The target is a nucleoside 2-deoxyribosyltransferase from Candidatus Dojkabacteria, possibly just one domain of it: MKIYFAHSTAFDYQEEYYNPIHSASWSKDFELVFPHEHNAGLYDSQGEMRSFDLVVAEVSYPSTGLGIELGWANSIGIPILCIYKKRH

The starting binder is a nanobody: QVQLVESGGGSVQAGGSLRLSCAASGYTDSIDSYGWFRQAPGKEREGVAALMRDDGSTYYADSVKGRFTVSLDNAKNTVYLQMNSLKPEDTALYYCAATSYASGLALLLPLYQYWGQGTQVTVSA

Computed backbone of the complex, before any changes:
Amino acid sequence: MKIYFAHSTAFDYQEEYYNPIHSASWSKDFELVFPHEHNAGLYDSQGEMRSFDLVVAEVSYPSTGLGIELGWANSIGIPILCIYKKRH
Amino acid sequence: QVQLVESGGGSVQAGGSLRLSCAASGYTDSIDSYGWFRQAPGKEREGVAALMRDDGSTYYADSVKGRFTVSLDNAKNTVYLQMNSLKPEDTALYYCAATSYASGLALLLPLYQYWGQGTQVTVSA
Repeated sequence: MKIYFAHSTAFDYQEEYYNPIHSASWSKDFELVFPHEHNAGLYDSQGEMRSFDLVVAEVSYPSTGLGIELGWANSIGIPILCIYKKRH
Repeated sequence: QVQLVESGGGSVQAGGSLRLSCAASGYTDSIDSYGWFRQAPGKEREGVAALMRDDGSTYYADSVKGRFTVSLDNAKNTVYLQMNSLKPEDTALYYCAATSYASGLALLLPLYQYWGQGTQVTVSA
């Protein structure tokens, strides 16, 4: 199972999103794709979208790029799990 | 940031009961939801029960509805799983989990950020 973690860049996604997932004991059972952990800069999510079995989207912080990625996932039928922080 | 420590696991005969506890510490005011998950040998980890901290809403896997009850003592930051009418199929390593995120699907692994080490429950026929 290959999971893409979609999110905006408007928050500390390394500490708040990536690091807890990497530390979770279940994470080794899946292929996890984090768009901002590779050395080569921007990840090509449009080109790779058909390869994902699930998109987990952190939607607390609005972003045009995030909206476009979710549009691509929806148009080709990739399931999307939206997660968000309730307001303070 | 949030630490979770489970206790209360053990061995019991079919039809018996156990109560699991999960003590949460650290930045617990940020937690939106607690969950219980389990993993049997050779199977994928699955959601068992979840509890929304703000209104106390609960969600259960179909396989445990009517037998298991999740509850929270906010004053103690302790989550409980009361397991009644236990079956051999309930044998698994049980994990407490917590998240600062909300979602429409409360029993999915990727929702949960913080995890305990697990406590073993063994149900003999």

The site combines a helical stretch around the target's Pro20, loop residues Trp26 and Phe30, and a strand running through Leu81 and Ile83 toward Lys86. The nanobody covers it mostly with CDR3, helped by CDR1, CDR2 and the framework. Residues are numbered sequentially along each chain, without an antibody numbering scheme.

Every structure here is computed, and every statement about binding rests on a prediction, not a measurement. Each design modifies the best one so far, called the template.

## Alanine at 103

What does S103A do in CDR3? Predicted binding stays about the same, so the template stands. The binder's Ser103 donates a hydrogen bond to the backbone of the target's Cys82, whereas alanine only grazes residues 81 to 84. The binder's Leu105 also loses contact with Leu81. Neither interaction seems essential.

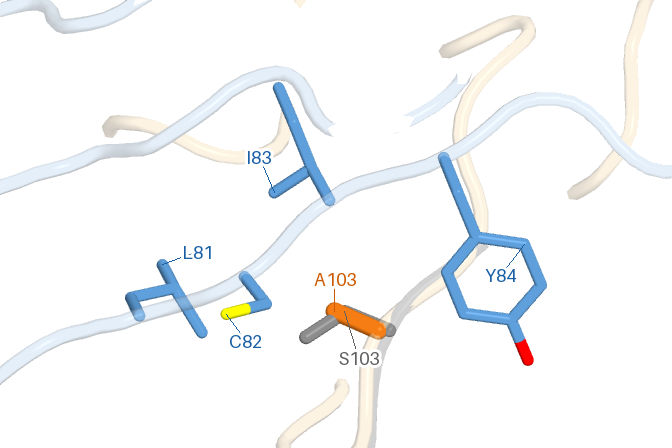
S103A beside the target's Leu81, Cys82, Ile83 and Tyr84, with the old side chain gray, the new one orange and target residues blue. Here and below, any dashes link polar atoms that lie close in one sampled model; some don't hold up in repeat predictions, and the text doesn't count them.

## Methionine at 113

How does Q113M fare, further along CDR3? It is predicted to boost binding and becomes the template. Glutamine rests against the target's Pro20, and methionine reaches Ile21 as well. A long, flexible, nonpolar side chain probably suits this greasy helix face better than an amide does.

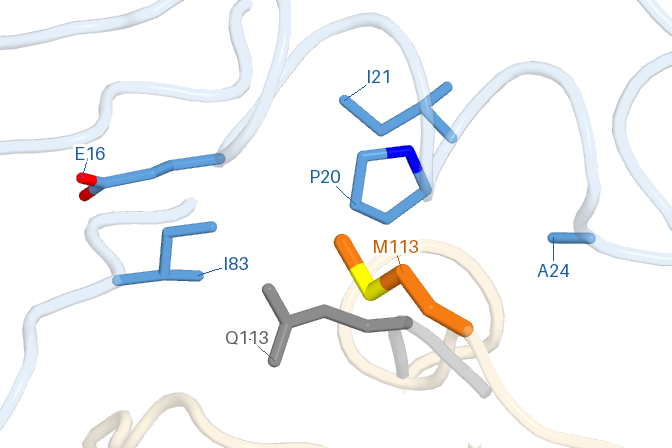
Q113M with the target's Pro20, Ile21 and Ala24.

## Leucine at 101

What happens with Y101L? It is predicted to diminish binding sharply. In the template, this CDR3 tyrosine lies against the target's Glu58, Ile83, Tyr84 and Lys85 and hydrogen-bonds to the Glu16 backbone. With leucine, the nanobody cannot be placed reliably, perhaps because a shorter, branched side chain cannot replace the broad ring.

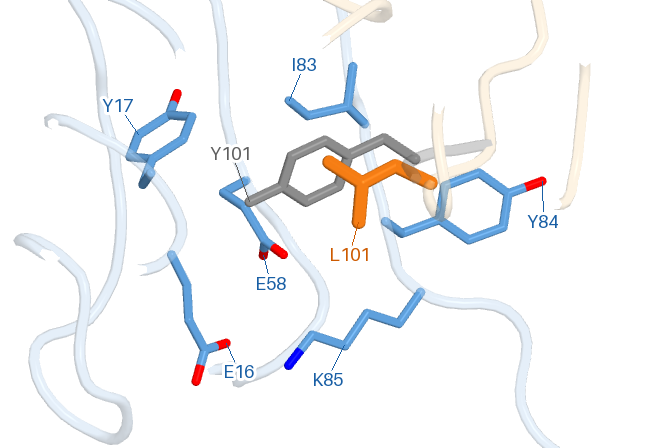
Y101L among the target's Glu16, Glu58, Ile83, Tyr84 and Lys85.

## Serine at 113

What about M113S? Predicted binding falls, and methionine stays. Serine still touches the target's Pro20 but not Ile21. Glutamine also misses Ile21, which supports the idea that methionine's nonpolar reach matters.

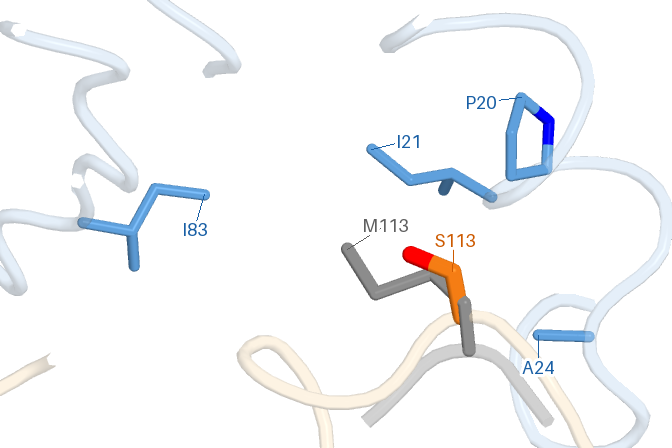
M113S near the target's Pro20 and Ile21.

## Positions 54, 109 and 113

How does D54W/L109I/M113I compare? The trio is predicted to diminish binding. In CDR2, tryptophan gives up Asp54's salt bridge to the target's Lys86 and leans on Arg87. Ile109 stays against Trp26 but loses leucine's backbone hydrogen bond to it, while Ile113 touches Tyr17 and Ile21 instead of Pro20 and Ile21.

Elsewhere, the binder's Tyr101 loses its bond to Glu16 and its Pro110 leaves Trp26, although its Arg45 and Tyr114 gain contacts. No single substitution can take the blame.

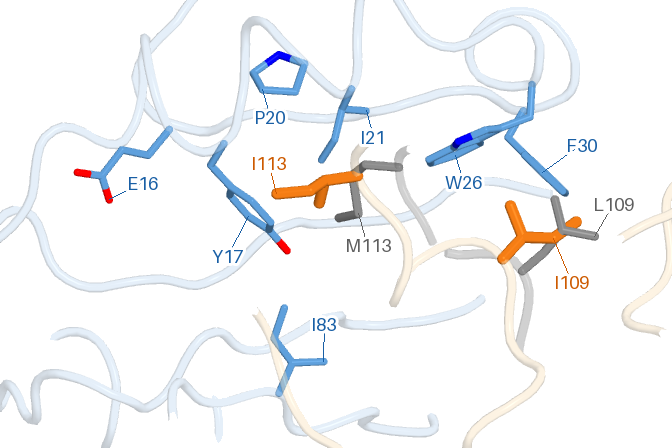
M113I and L109I with the target's Tyr17, Pro20, Ile21 and Trp26.

## Positions 54, 101 and 102

Where does D54A/Y101L/A102F lead? Modelled binding drops steeply, and no dependable complex emerges. The template's Asp54 pairs with the target's Lys86, and its Ala102 sits against Tyr84 and Lys86, bonding backbone to backbone with Tyr84. Since Y101L alone causes a similar collapse, we learn little about the other two substitutions.

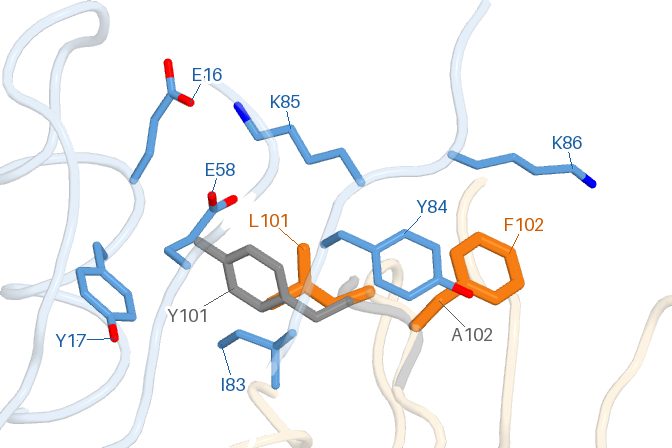
Y101L and A102F beside the target's Ile83, Tyr84, Lys85 and Lys86.

## Glutamine at 54

What is the effect of D54Q? The prediction hardly moves, and the template keeps aspartate. The salt bridge to the target's Lys86 becomes a hydrogen bond, so a neutral polar partner appears sufficient at this CDR2 position.

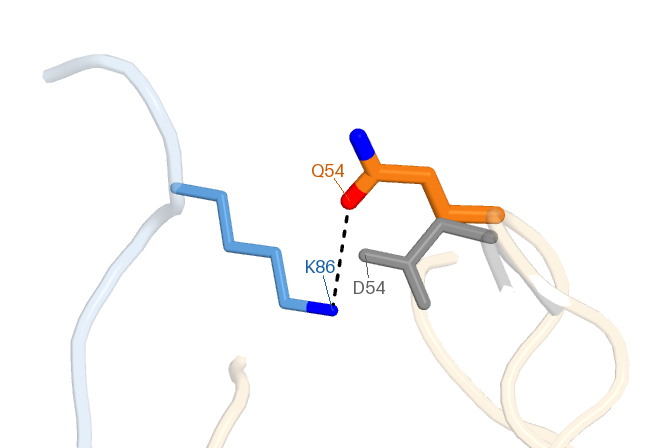
D54Q next to the target's Lys86.

## Phenylalanine at 101

How does Y101F perform? It leaves predicted binding essentially unchanged and is not adopted. Without the hydroxyl, the hydrogen bond to the target's Glu16 disappears, but the ring still meets Glu58, Ile83, Tyr84 and Lys85. Set beside leucine, this suggests that the ring supplies most of tyrosine's value.

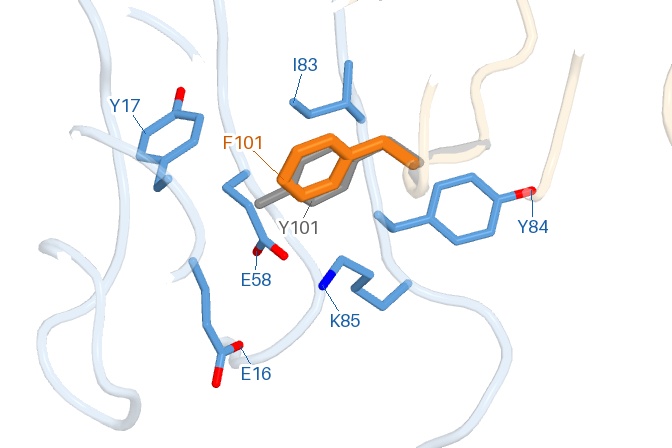
Y101F with the target's Glu16, Glu58, Ile83, Tyr84 and Lys85.

## Histidine at 109

What comes of L109H in CDR3? This design is predicted to diminish binding. Histidine keeps both the backbone hydrogen bond and the packing with the target's Trp26, and even adds Phe30, so the contacts do not explain the decline. A polar ring may simply suit this aromatic patch less well than leucine.

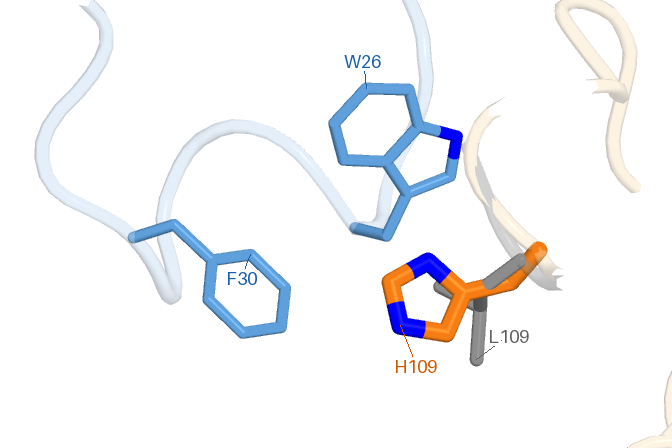
L109H against the target's Trp26 and Phe30.

## Positions 101, 109 and 113

And Y101I/L109Y/M113L? Predicted binding is far weaker. The modelled arrangement is too uncertain to show what replaces the template's contacts around the target's Ile83, Trp26 and Pro20. Losing the ring at 101 is a plausible cause, given the leucine result, but it is not isolated here.

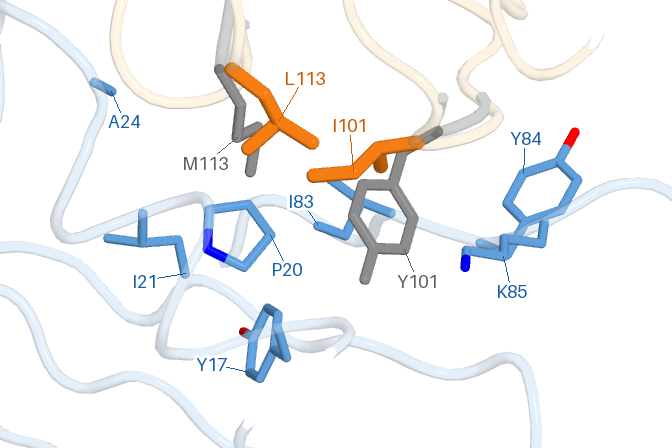
Y101I and M113L, laid onto the template's pose, near the target's Pro20, Ile21, Ile83 and Tyr84.

## Positions 32, 105 and 109

What does D32L/L105Y/L109P bring? Together they are predicted to diminish binding. In CDR1, leucine still touches the target's Lys86 but cannot form Asp32's salt bridge. Tyr105 maintains contact with Leu81, and Pro109 preserves the packing and backbone bond with Trp26. The lost charge pair could be responsible, as could proline's constraint on the loop.

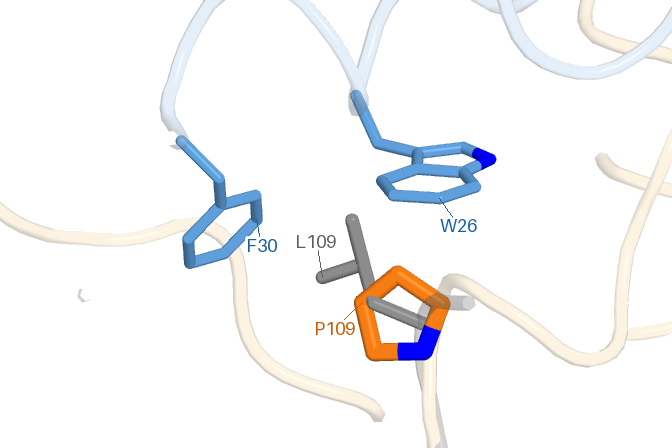
L109P beside the target's Trp26 and Phe30.

## Arginine at 101

How does Y101R turn out? Binding is predicted to weaken, so tyrosine remains. Arginine retains tyrosine's contacts, including the bond to the target's Glu16, and adds a salt bridge with Glu58. However, it also brings positive charge close to Lys85. That repulsion and the missing aromatic ring may outweigh the new pairing.

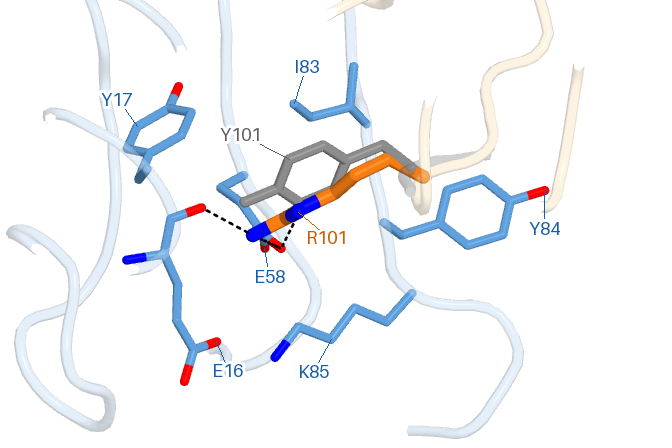
Y101R among the target's Glu16, Glu58, Tyr84 and Lys85.

## Positions 104, 105 and 110

What follows from G104S/L105H/P110L, all in CDR3? The combination is predicted to boost binding, and all three substitutions enter the template. Position 104 has no lasting target contact before or after, and His105 touches the target's Leu81 as leucine does.

The visible shift is at 110. Proline meets Trp26, Val56 and Leu81, whereas leucine meets Ile3, Trp26 and Phe30. Better filling of this hydrophobic patch is a reasonable guess, though the credit belongs to the set.

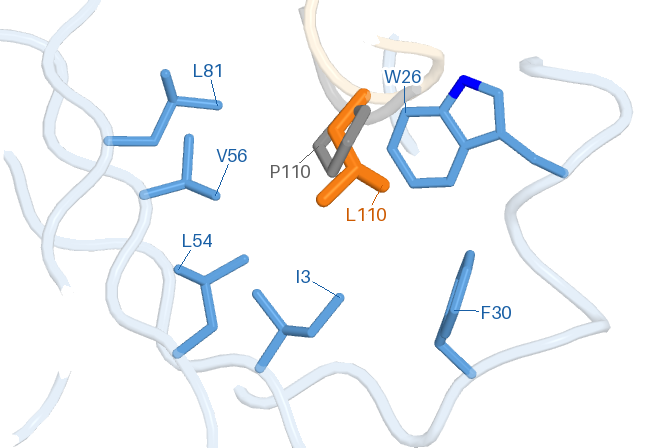
P110L with the target's Ile3, Trp26, Phe30, Val56 and Leu81.

## Tyrosine at 110

What does L110Y change? Predicted binding is about level, and leucine stays. Tyrosine keeps the target's Ile3, Trp26 and Phe30 and extends to Met1, Leu54 and Leu81. The patch apparently has room for a larger side chain, but the wider contact brings no clear advantage.

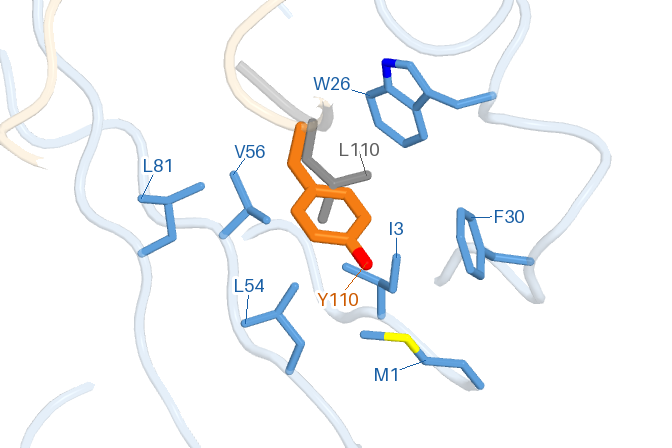
L110Y surrounded by the target's Met1, Ile3, Trp26, Phe30, Leu54 and Leu81.

## Alanine at 108

How does the nanobody respond to L108A? This CDR3 substitution is predicted to boost binding and is carried forward. Alanine still touches the target's Leu81, as leucine does, and the binder's Leu110 now reaches Val56. Trimming one side chain may let its neighbor settle more snugly.

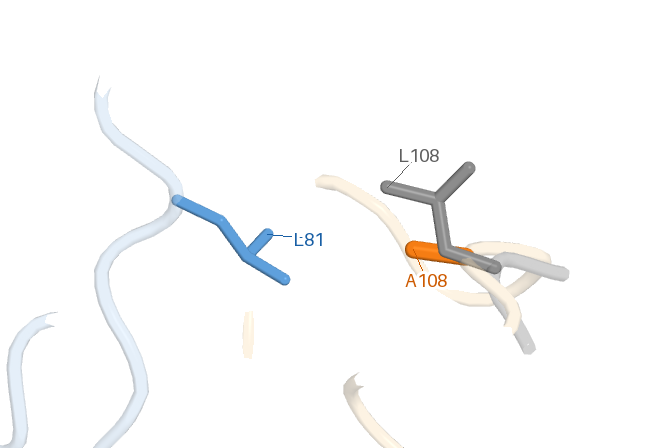
L108A next to the target's Leu81.

## Positions 101, 112 and 113

What results from Y101R/Y112M/M113L? It is predicted to diminish binding greatly, leaving no trustworthy placement on the target. The design replaces the ring at 101, a CDR3 tyrosine whose backbone bonds to the target's Trp26, and the methionine over Pro20 and Ile21. Y101R alone has a milder cost on an earlier template, so the other substitutions may contribute.

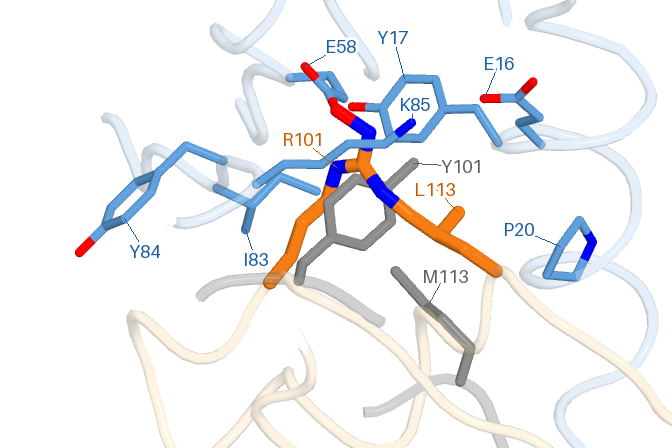
Y101R and M113L with the target's Glu16, Pro20, Glu58 and Lys85.

The best design overall carries G104S/L105H/L108A/P110L/Q113M. Its interface is modelled with confidence, and it is predicted to bind far better than the starting nanobody.

Its sequence is: QVQLVESGGGSVQAGGSLRLSCAASGYTDSIDSYGWFRQAPGKEREGVAALMRDDGSTYYADSVKGRFTVSLDNAKNTVYLQMNSLKPEDTALYYCAATSYASSHALALLLYMYWGQGTQVTVSA

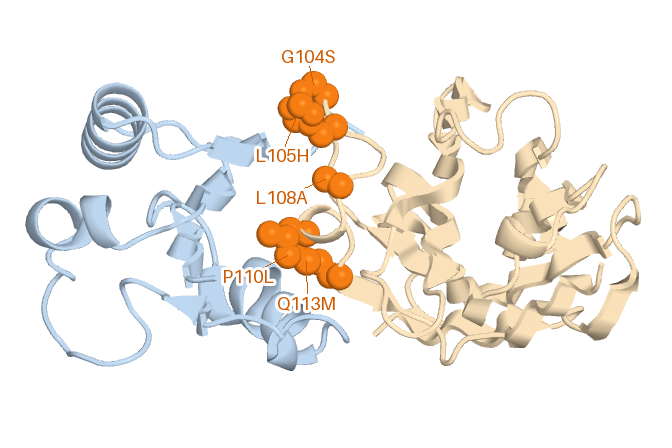
The whole final complex, with the target pale blue, the binder pale orange and side chains that differ from the start as orange spheres.

## What this target wants

The predictions favor a CDR3 anchored by an aromatic ring at 101, lying against the target's Glu58 and Ile83 to Lys85. Tyrosine and phenylalanine both serve. At 113, they favor methionine spanning the target's Pro20 and Ile21. The patch around the target's Trp26 and Phe30 suits leucine at binder position 109 and leucine or tyrosine at 110, with a small alanine at 108 beside Leu81.

Backbone hydrogen bonds from binder positions 102, 109 and 112 to the target's Tyr84 and Trp26 complete the modelled grip. Asp32 and Asp54 pair with the target's Lys86, although glutamine does about as well at 54, as does alanine in place of serine at 103.

The predictions argue against leucine or arginine at 101, histidine at 109, and short or polar side chains at 113. They also give no reason to add bulk just to collect contacts: tyrosine at 110 touches more without a modelled gain, while shrinking 108 helps.